A nanobody against Pin1, one step at a time

A tryptophan on a surface loop was the landmark of this site on the peptidyl-prolyl isomerase Pin1. Nearby lay a pair of arginines and a pocket lined by methionine, phenylalanine and histidine. Every structure and outcome described here was computed, and none was measured.

The target, Pin1: MSSEKVRASHILIKHQGSRRKSSWKDPDGSLISATTRDDAVSQLQSLRQELLSDPASFSDLASRHSHCSSAKRGGDLGPFGRGQMQKPFEEATFALKVGEISDIVDTDSGVHIIKRTG

The starting nanobody: QVQLVESGGGLVQAGGSLRLSCAASGFIFDDGIIGWYRQAPGKEREFVAAIEGYGGFTYYADSVKGRFTISRDNAKNTVYLQMNSLKPEDTAVYYCAVYRFRNKRDLDDEIYWGQGTQVTVSS

Predicted complex (target, then binder):
């Protein structure tokens, strides 16, 4: 395992297939349980289009839309190394240059857009 | 083991005030979200207010902005909800919850709930 670390922010949208179908903004999970994977992907595709035209808005969009509690830090997850995150998330993040935003990444948690910040 | 104990609920007349407390044990506050949620009879739980353990940012539902204030005392490991200008529609069981991004491997929050405290606002 490399000792190399990256830093990233993300926007997570959960759906009816997510490992845990609740979040800080949907504590009973009723909205998440009614959301298909395709709906969650479509929502993120719209957000990604917005981010491509205004990359500075990542923090605001994360705060408003992300189901992860990191939403209240603009999506920031802090630094991490290999072996610490789910593999699709790890691989996508390490492939980004600092400042780049990923395609949509699918994990057991839901679907993500990732911005590498360090 | 994380434990959350709410206190401070009760019966109050409309226009009155209450202060709820949520005392945490079994962890030290970090970069999680600590919040208050409420559930009125026949309704789903709804967000009321939250405070980040790191940086101190606070968030409020529109229905309580200007009336409720969330705060924390790190030395006592306690979060408070000051509720002023209470209305009958604020009647609910109020829950404290902690959402912590501790499980990087699952890319998800660990979630802990208190047992709730009843707030009843009479007209």
């Amino acid at each position: 395992m490399s000792s190399e670390k990256v830093r990233a922010s993300h926007i997570l949208i959960k759906h009816q297939g997510s490992r845990r179908k609740s979040s800080w903004k949907d504590p009973d999970g009723s909205l998440i349980s009614a959301t298909t994977r395709d709906d969650a992907v479509s929502q993120l595709q719209s957000l990604r289009q917005e981010l491509l035209s205004d990359p500075a808005s990542f923090s605001d969009l994360a705060s408003r839309h992300s189901h992860c509690s990191s939403a209240k830090r603009g999506g920031d997850l802090g630094p991490f190394g290999r072996g610490q995150m789910q593999k699709p998330f790890e691989e996508a993040t390490f492939a980004l240059k600092v400042g780049e935003i990923s395609d949509i990444v699918d994990t057991d948690s839901g679907v993500h857009i990732i911005k590498r910040t360090g | 083991q994380v434990q959350l104990v709410e206190s401070g609920g009760g019966l109050v007349q409309a226009g009155g005030s209450l202060r709820l407390s949520c005392a945490a044990s079994g962890f030290i506050f970090d970069d999680g979200i600590i919040g208050w949620y409420r559930q009125a009879p026949g309704k789903e739980r709804e967000f009321v207010a939250a405070i980040e353990g790191y940086g101190g940012f606070t968030y409020y539902a529109d229905s309580v902005k200007g009336r409720f204030t969330i705060s924390r005392d790190n030395a006592k490991n306690t979060v408070y909800l000051q509720m002023n200008s209470l209305k009958p529609e604020d009647t609910a069981v109020y829950y404290c919850a902690v959402y912590r991004f501790r499980n990087k491997r699952d890319l998800d929050d660990e979630i802990y709930w208190g047992q709730g405290t009843q707030v009843t606002v009479s007209s």

Residues are numbered sequentially along each chain, without an antibody numbering scheme. At the start, the nanobody's I33, Y37 and Y99 met that tryptophan, Pin1's W24, while CDR3 reached across to the target's R19, R20 and M85. Each step made substitutions in the parent, meaning the best design up to then.

1. D31L/Y59F/D109S appeared severely detrimental to predicted binding, and the starting design remained the parent. In it, D31 of CDR1 hydrogen-bonded through its backbone to Pin1's R73, Y59 of CDR2 lay against K72, and D109 of CDR3 hydrogen-bonded to R20 and S69. The variant could not be placed reliably on the target. Losing two carboxylates beside a basic surface may have mattered, but the three effects could not be separated.

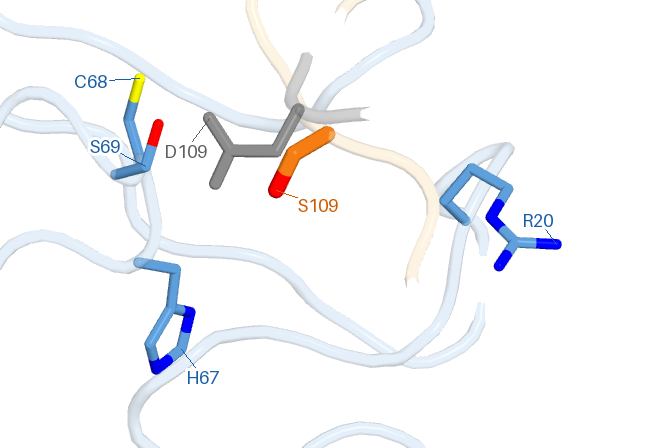
D109S near Pin1's R20, H67, C68 and S69, with the old side chain gray, the new one orange and target residues blue. Here and below, any dashes link polar atoms that lie close in one sampled model; some don't hold up in repeat predictions, and the text doesn't count them.

2. Modeling suggested that, upon Y54D/E110D, the nanobody gained affinity, and this became the parent. In CDR2, Y54 had made no lasting contact, and the aspartate just grazed Pin1's K72. In CDR3, shortening E110 removed a marginal contact with R20. An acid near a lysine is plausibly favorable, but such faint contacts hardly explained the gain.

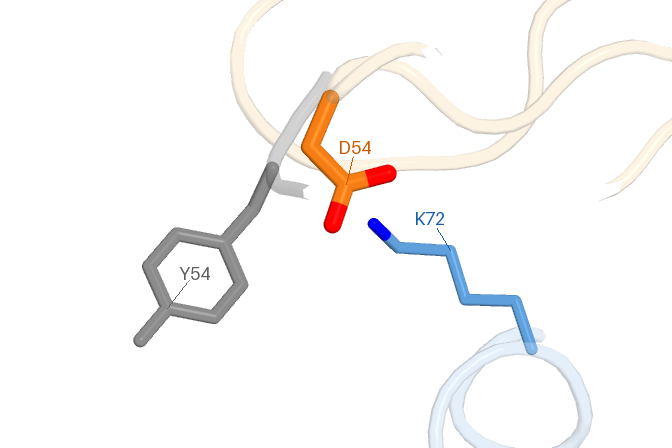
Y54D beside the target's K72.

3. Next to the parent, the Y99W variant was predicted to bind better, and it was carried forward. The CDR3 tyrosine had rested on Pin1's S23 and W24 and hydrogen-bonded to the S23 backbone. Tryptophan gave up that bond but extended the packing to S22 and P27, so the broader ring probably covered this loop more fully. Elsewhere, the nanobody's F57 settled against target S63, and its L107 lost touch with H112.

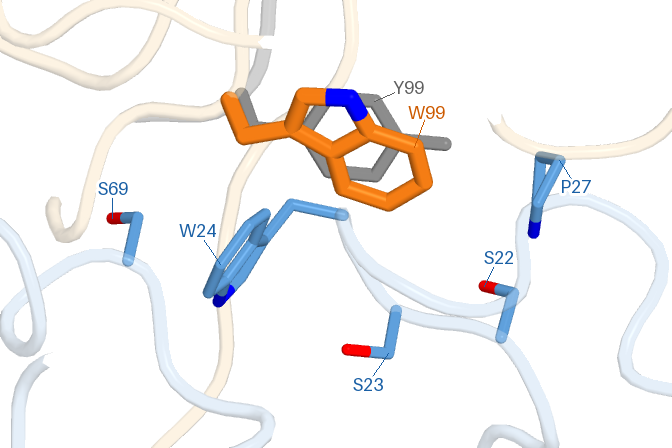
Y99W with Pin1's S22, S23, W24, P27 and S69.

4. Carrying D106S, the nanobody was expected to bind about as well as the parent, which was retained. This CDR3 aspartate had packed against Pin1's R19 and formed salt bridges with R19 and R20. Serine lost those contacts, yet its backbone still bonded to Q86 and S109, and now to R19. The main chain seemed to matter more here than the charge.

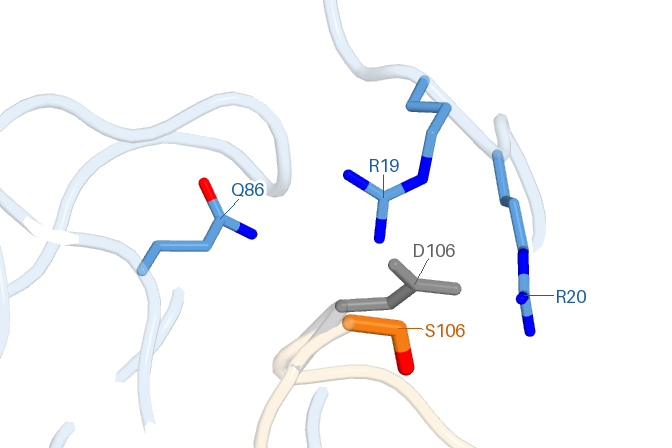
D106S near target residues R19, R20 and Q86.

5. F57L/F101M/D106S appeared detrimental to modeled binding and was dropped. Leucine at 57 in CDR2 lost the contact with Pin1's S63. In CDR3, F101 had lain against target C68 and L77 with a backbone bond to S69, and methionine kept only L77. S106 behaved as before. Since D106S alone had been neutral, suspicion fell on one or both phenylalanine replacements.

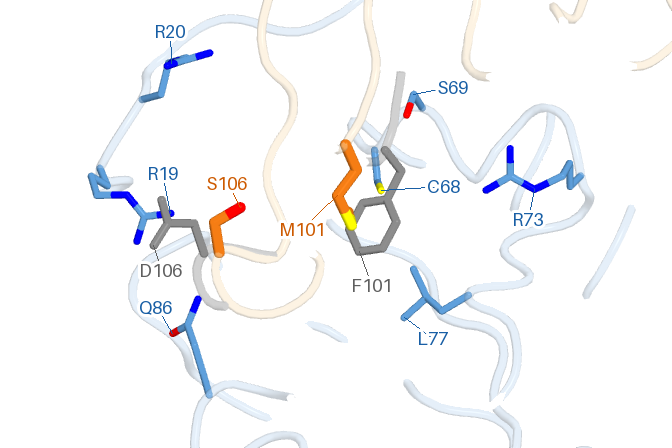
D106S and F101M with Pin1's R19, R20, C68, S69, L77 and Q86.

6. Upon L107F, the nanobody lost affinity in the model, so the parent stood. The CDR3 leucine had sat against Pin1's M85, Q86 and F89, with a backbone bond to S109. Phenylalanine reached further, touching H10, C68, L77, M85, F89 and H112. However, the bond to S109 disappeared, as did backbone bonds from the nanobody's F101 to target S69 and from its R105 to target Q84. The loop may have accommodated the larger ring at a cost.

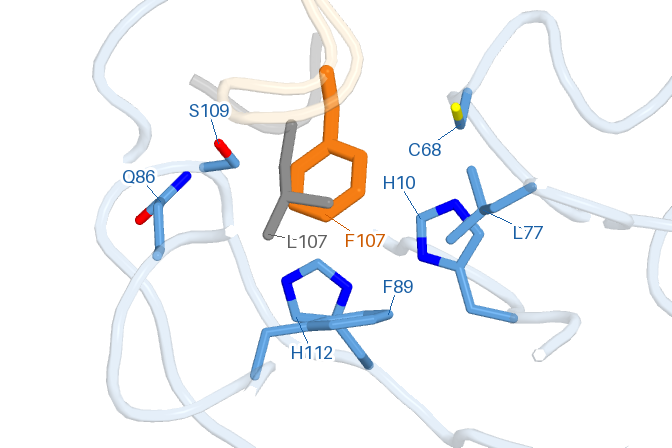
L107F among the target's H10, C68, L77, Q86, F89, S109 and H112.

7. Compared with the parent, F57L/K104L/D106S was computed to bind worse and was set aside. K104 in CDR3 had hydrogen-bonded to the backbone of Pin1's P79 and leaned on M85, whereas leucine simply packed against Q84 and M85. S106 again lacked the salt bridges, L57 again lost target S63, and the nanobody's I33 left K72. F57L had now featured in two setbacks, though never alone.

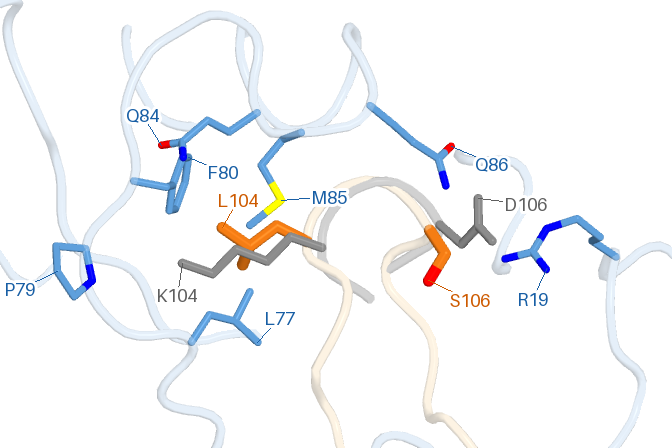
D106S and K104L near Pin1's R19, P79, Q84, M85 and Q86.

8. With G32W/Y59V/R105T, the nanobody was predicted to be a much weaker binder, and the parent was kept. Tryptophan at 32 in CDR1 lost the glycine's faint contact with Pin1's K72. T105 in CDR3 traded a backbone bond to Q84 for one to Q86, and packed against Q84 and M85. Valine at 59 no longer reached target W24, and the nanobody's I33 and A50 lost it too. Uncovering that tryptophan was a likely cause of the decline.

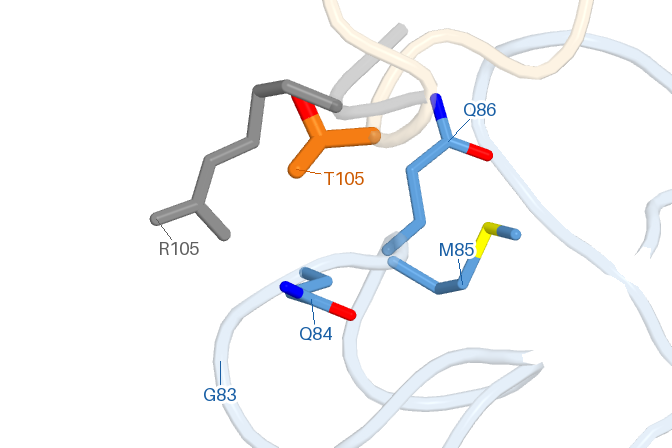
R105T beside the target's G83, Q84, M85 and Q86.

9. D31W/Y59T/D109Q appeared highly detrimental to computed binding and was discarded. In the parent, D31 brushed Pin1's K72 and R73, Y59 rested on W24, and D109 bonded to both the backbone and side chain of S69. No dependable complex emerged. The same three positions had changed in step 1, suggesting that at least one was sensitive.

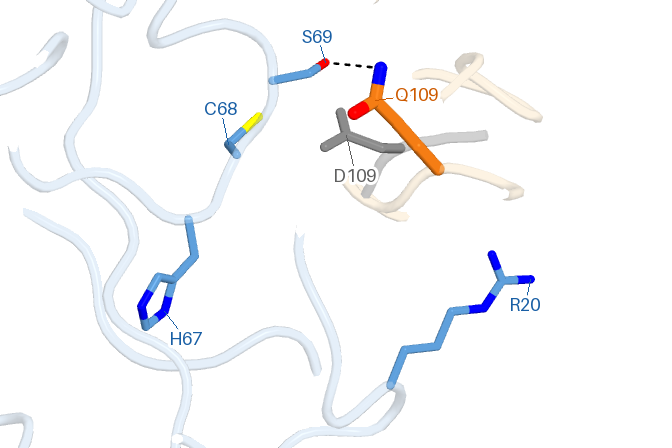
D109Q near Pin1's R20, H67, C68 and S69.

10. Modeling suggested that N103F cost the nanobody a great deal of affinity, and it was not kept. The CDR3 asparagine had no persistent partner, while phenylalanine packed against Pin1's F80, Q84 and M85. These added contacts did not explain the loss. Asparagine may have supported a loop conformation that the aromatic residue disturbed.

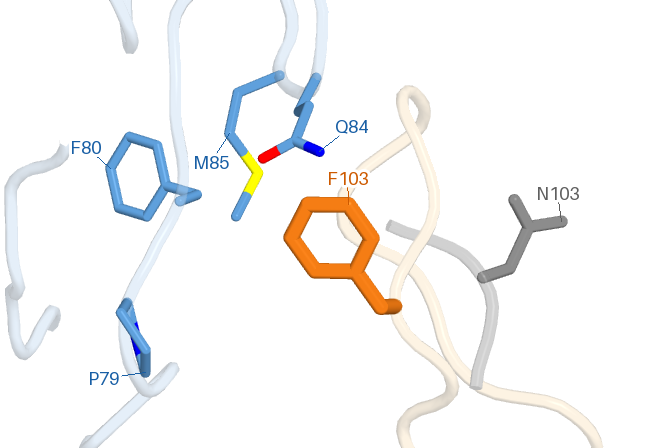
N103F by the target's P79, F80, Q84 and M85, with the old binder laid onto the new pose.

11. The E52G/K104L/D106P variant was predicted to bind about as well as the parent, which stayed. Glycine in CDR2 gave up most of the glutamate's contact with Pin1's K72, although the nanobody's F57 now met A71 and K72. L104 packed only against target Q84. P106 lay against R19 and Q86 without the aspartate's salt bridges or backbone bonds. New packing may have offset the lost polar contacts, so even those backbone bonds seemed replaceable.

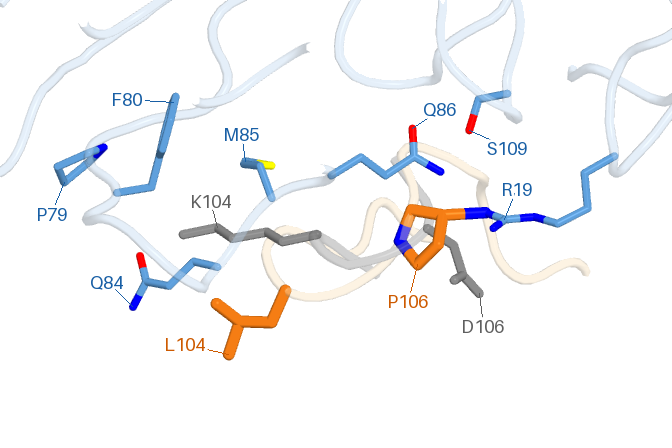
D106P and K104L with Pin1's R19, P79, Q84, M85, Q86 and S109.

12. Carrying G32H/I33R/F57R, the nanobody was expected to bind far more weakly, leaving the parent unchanged. I33 in CDR1 had nestled among Pin1's W24, S69 and K72, with G32 skimming K72 and F57 on S63. The variant found no convincing position. Two new arginines near a basic surface, one replacing a well-packed isoleucine, were plausibly to blame.

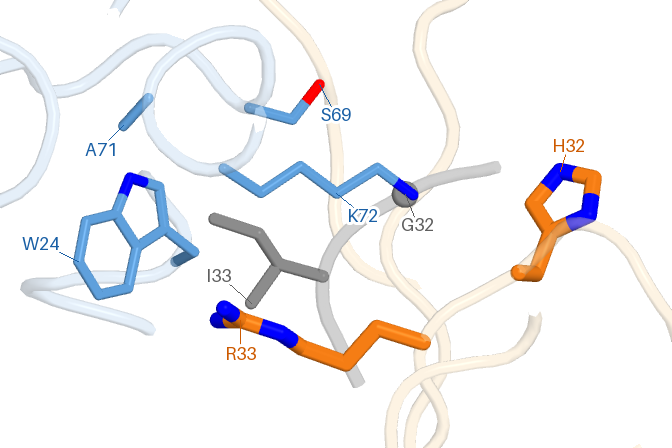
I33R and G32H near the target's W24, S69, A71 and K72.

13. D31N/L107V/D108N appeared very damaging to predicted binding and was rejected. D108 in CDR3 had formed a salt bridge with Pin1's K14 and packed against R20, L107 had occupied the pocket at M85 and F89, and D31 had lightly touched K72 and R73. Again the modeled complex was unreliable. Removing two negative charges or underfilling the pocket could each have contributed.

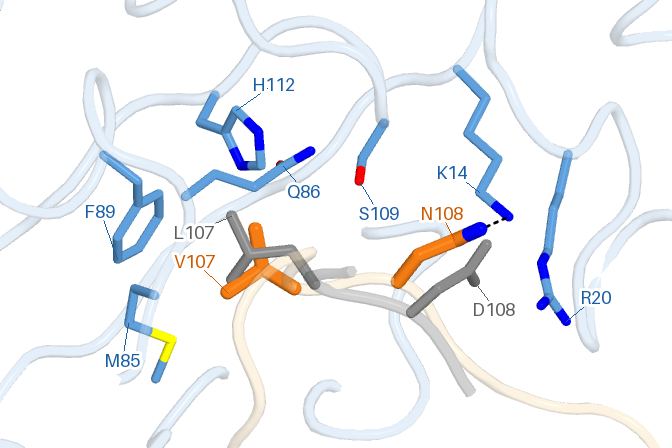
L107V and D108N with Pin1's K14, R20, M85, Q86, F89 and H112.

14. Upon E52N/F101L/L107F, the nanobody gained modeled affinity, and this became the parent. N52 kept the packing against Pin1's K72 and added a hydrogen bond to its backbone. L101 only brushed C68, S69 and L77, while F107 made the same broad pocket contacts as in step 6. The nanobody's K104 also gained a bond to the target's L77 backbone. Because F101 and F107 both contacted C68 and L77, shrinking one may have made room for the other, although E52N could also have supplied the gain.

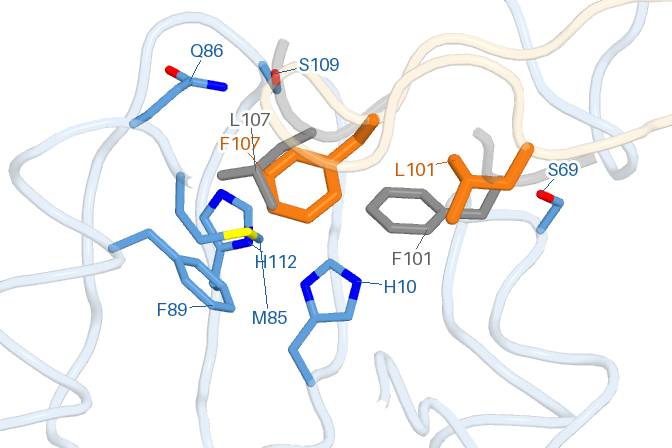
L107F and F101L among the target's H10, S69, M85, Q86, F89 and H112.

15. Against this parent, L101M/K104L/R105A was computed to bind about equally well and was not adopted. Methionine, like leucine, made only glancing contacts around Pin1's C68 and L77. L104 replaced hydrogen bonds to the L77 and P79 backbones with packing on L77, and still touched M85. A105 lost the arginine's contacts with Q84 and M85 but kept the backbone bond to Q86. Neither basic side chain seemed essential.

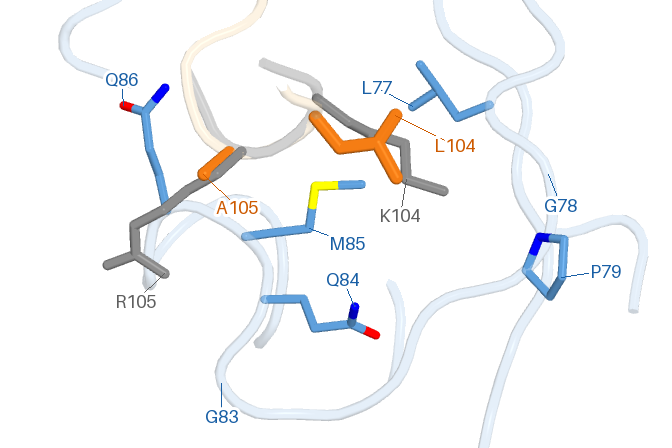
R105A and K104L near Pin1's L77, P79, Q84, M85 and Q86.

16. With T58I, the nanobody was predicted to bind much like the parent, which remained in place. Neither residue at this CDR2 position held a contact with Pin1. Nearby, the nanobody's F57 gained target A71 and its N52 lost packing against K72, with no evident net effect.

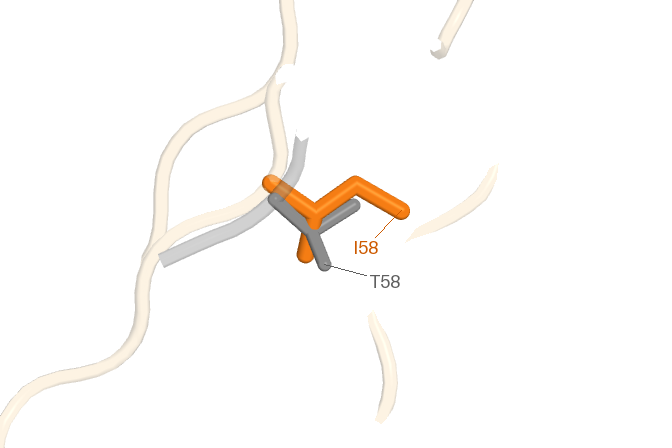
T58I, with no target residue close enough to be drawn.

The best design was that of step 14, carrying E52N/Y54D/Y99W/F101L/L107F/E110D. Its interface was modeled with confidence, and it was predicted to bind far better than the start.

The final nanobody: QVQLVESGGGLVQAGGSLRLSCAASGFIFDDGIIGWYRQAPGKEREFVAAINGDGGFTYYADSVKGRFTISRDNAKNTVYLQMNSLKPEDTAVYYCAVWRLRNKRDFDDDIYWGQGTQVTVSS

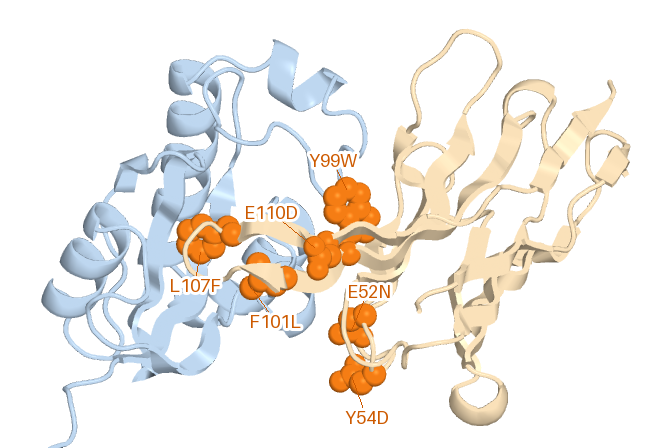
The final complex, with Pin1 pale blue, the nanobody pale orange and side chains that differ from the start as orange spheres.

Overall, the predictions favored a binder that surrounded Pin1's W24 with hydrophobic and aromatic side chains: I33, Y37, F47, A50, Y59 and especially tryptophan at 99. The pocket at target M85, F89 and H112 suited leucine at binder position 107, or phenylalanine when accompanied by L101 and N52. Aspartates at 31, 108 and 109 met the target's K72, R19/R20 and S69, respectively. They looked worth keeping, as did F57, though none was changed alone. Binder positions 58 and 104 to 106 were more forgiving. The predictions argued against phenylalanine at 103, two phenylalanines at 101 and 107, and combinations that put bulk at 32, added arginines at 33 and 57, or stripped acids from beside this basic surface.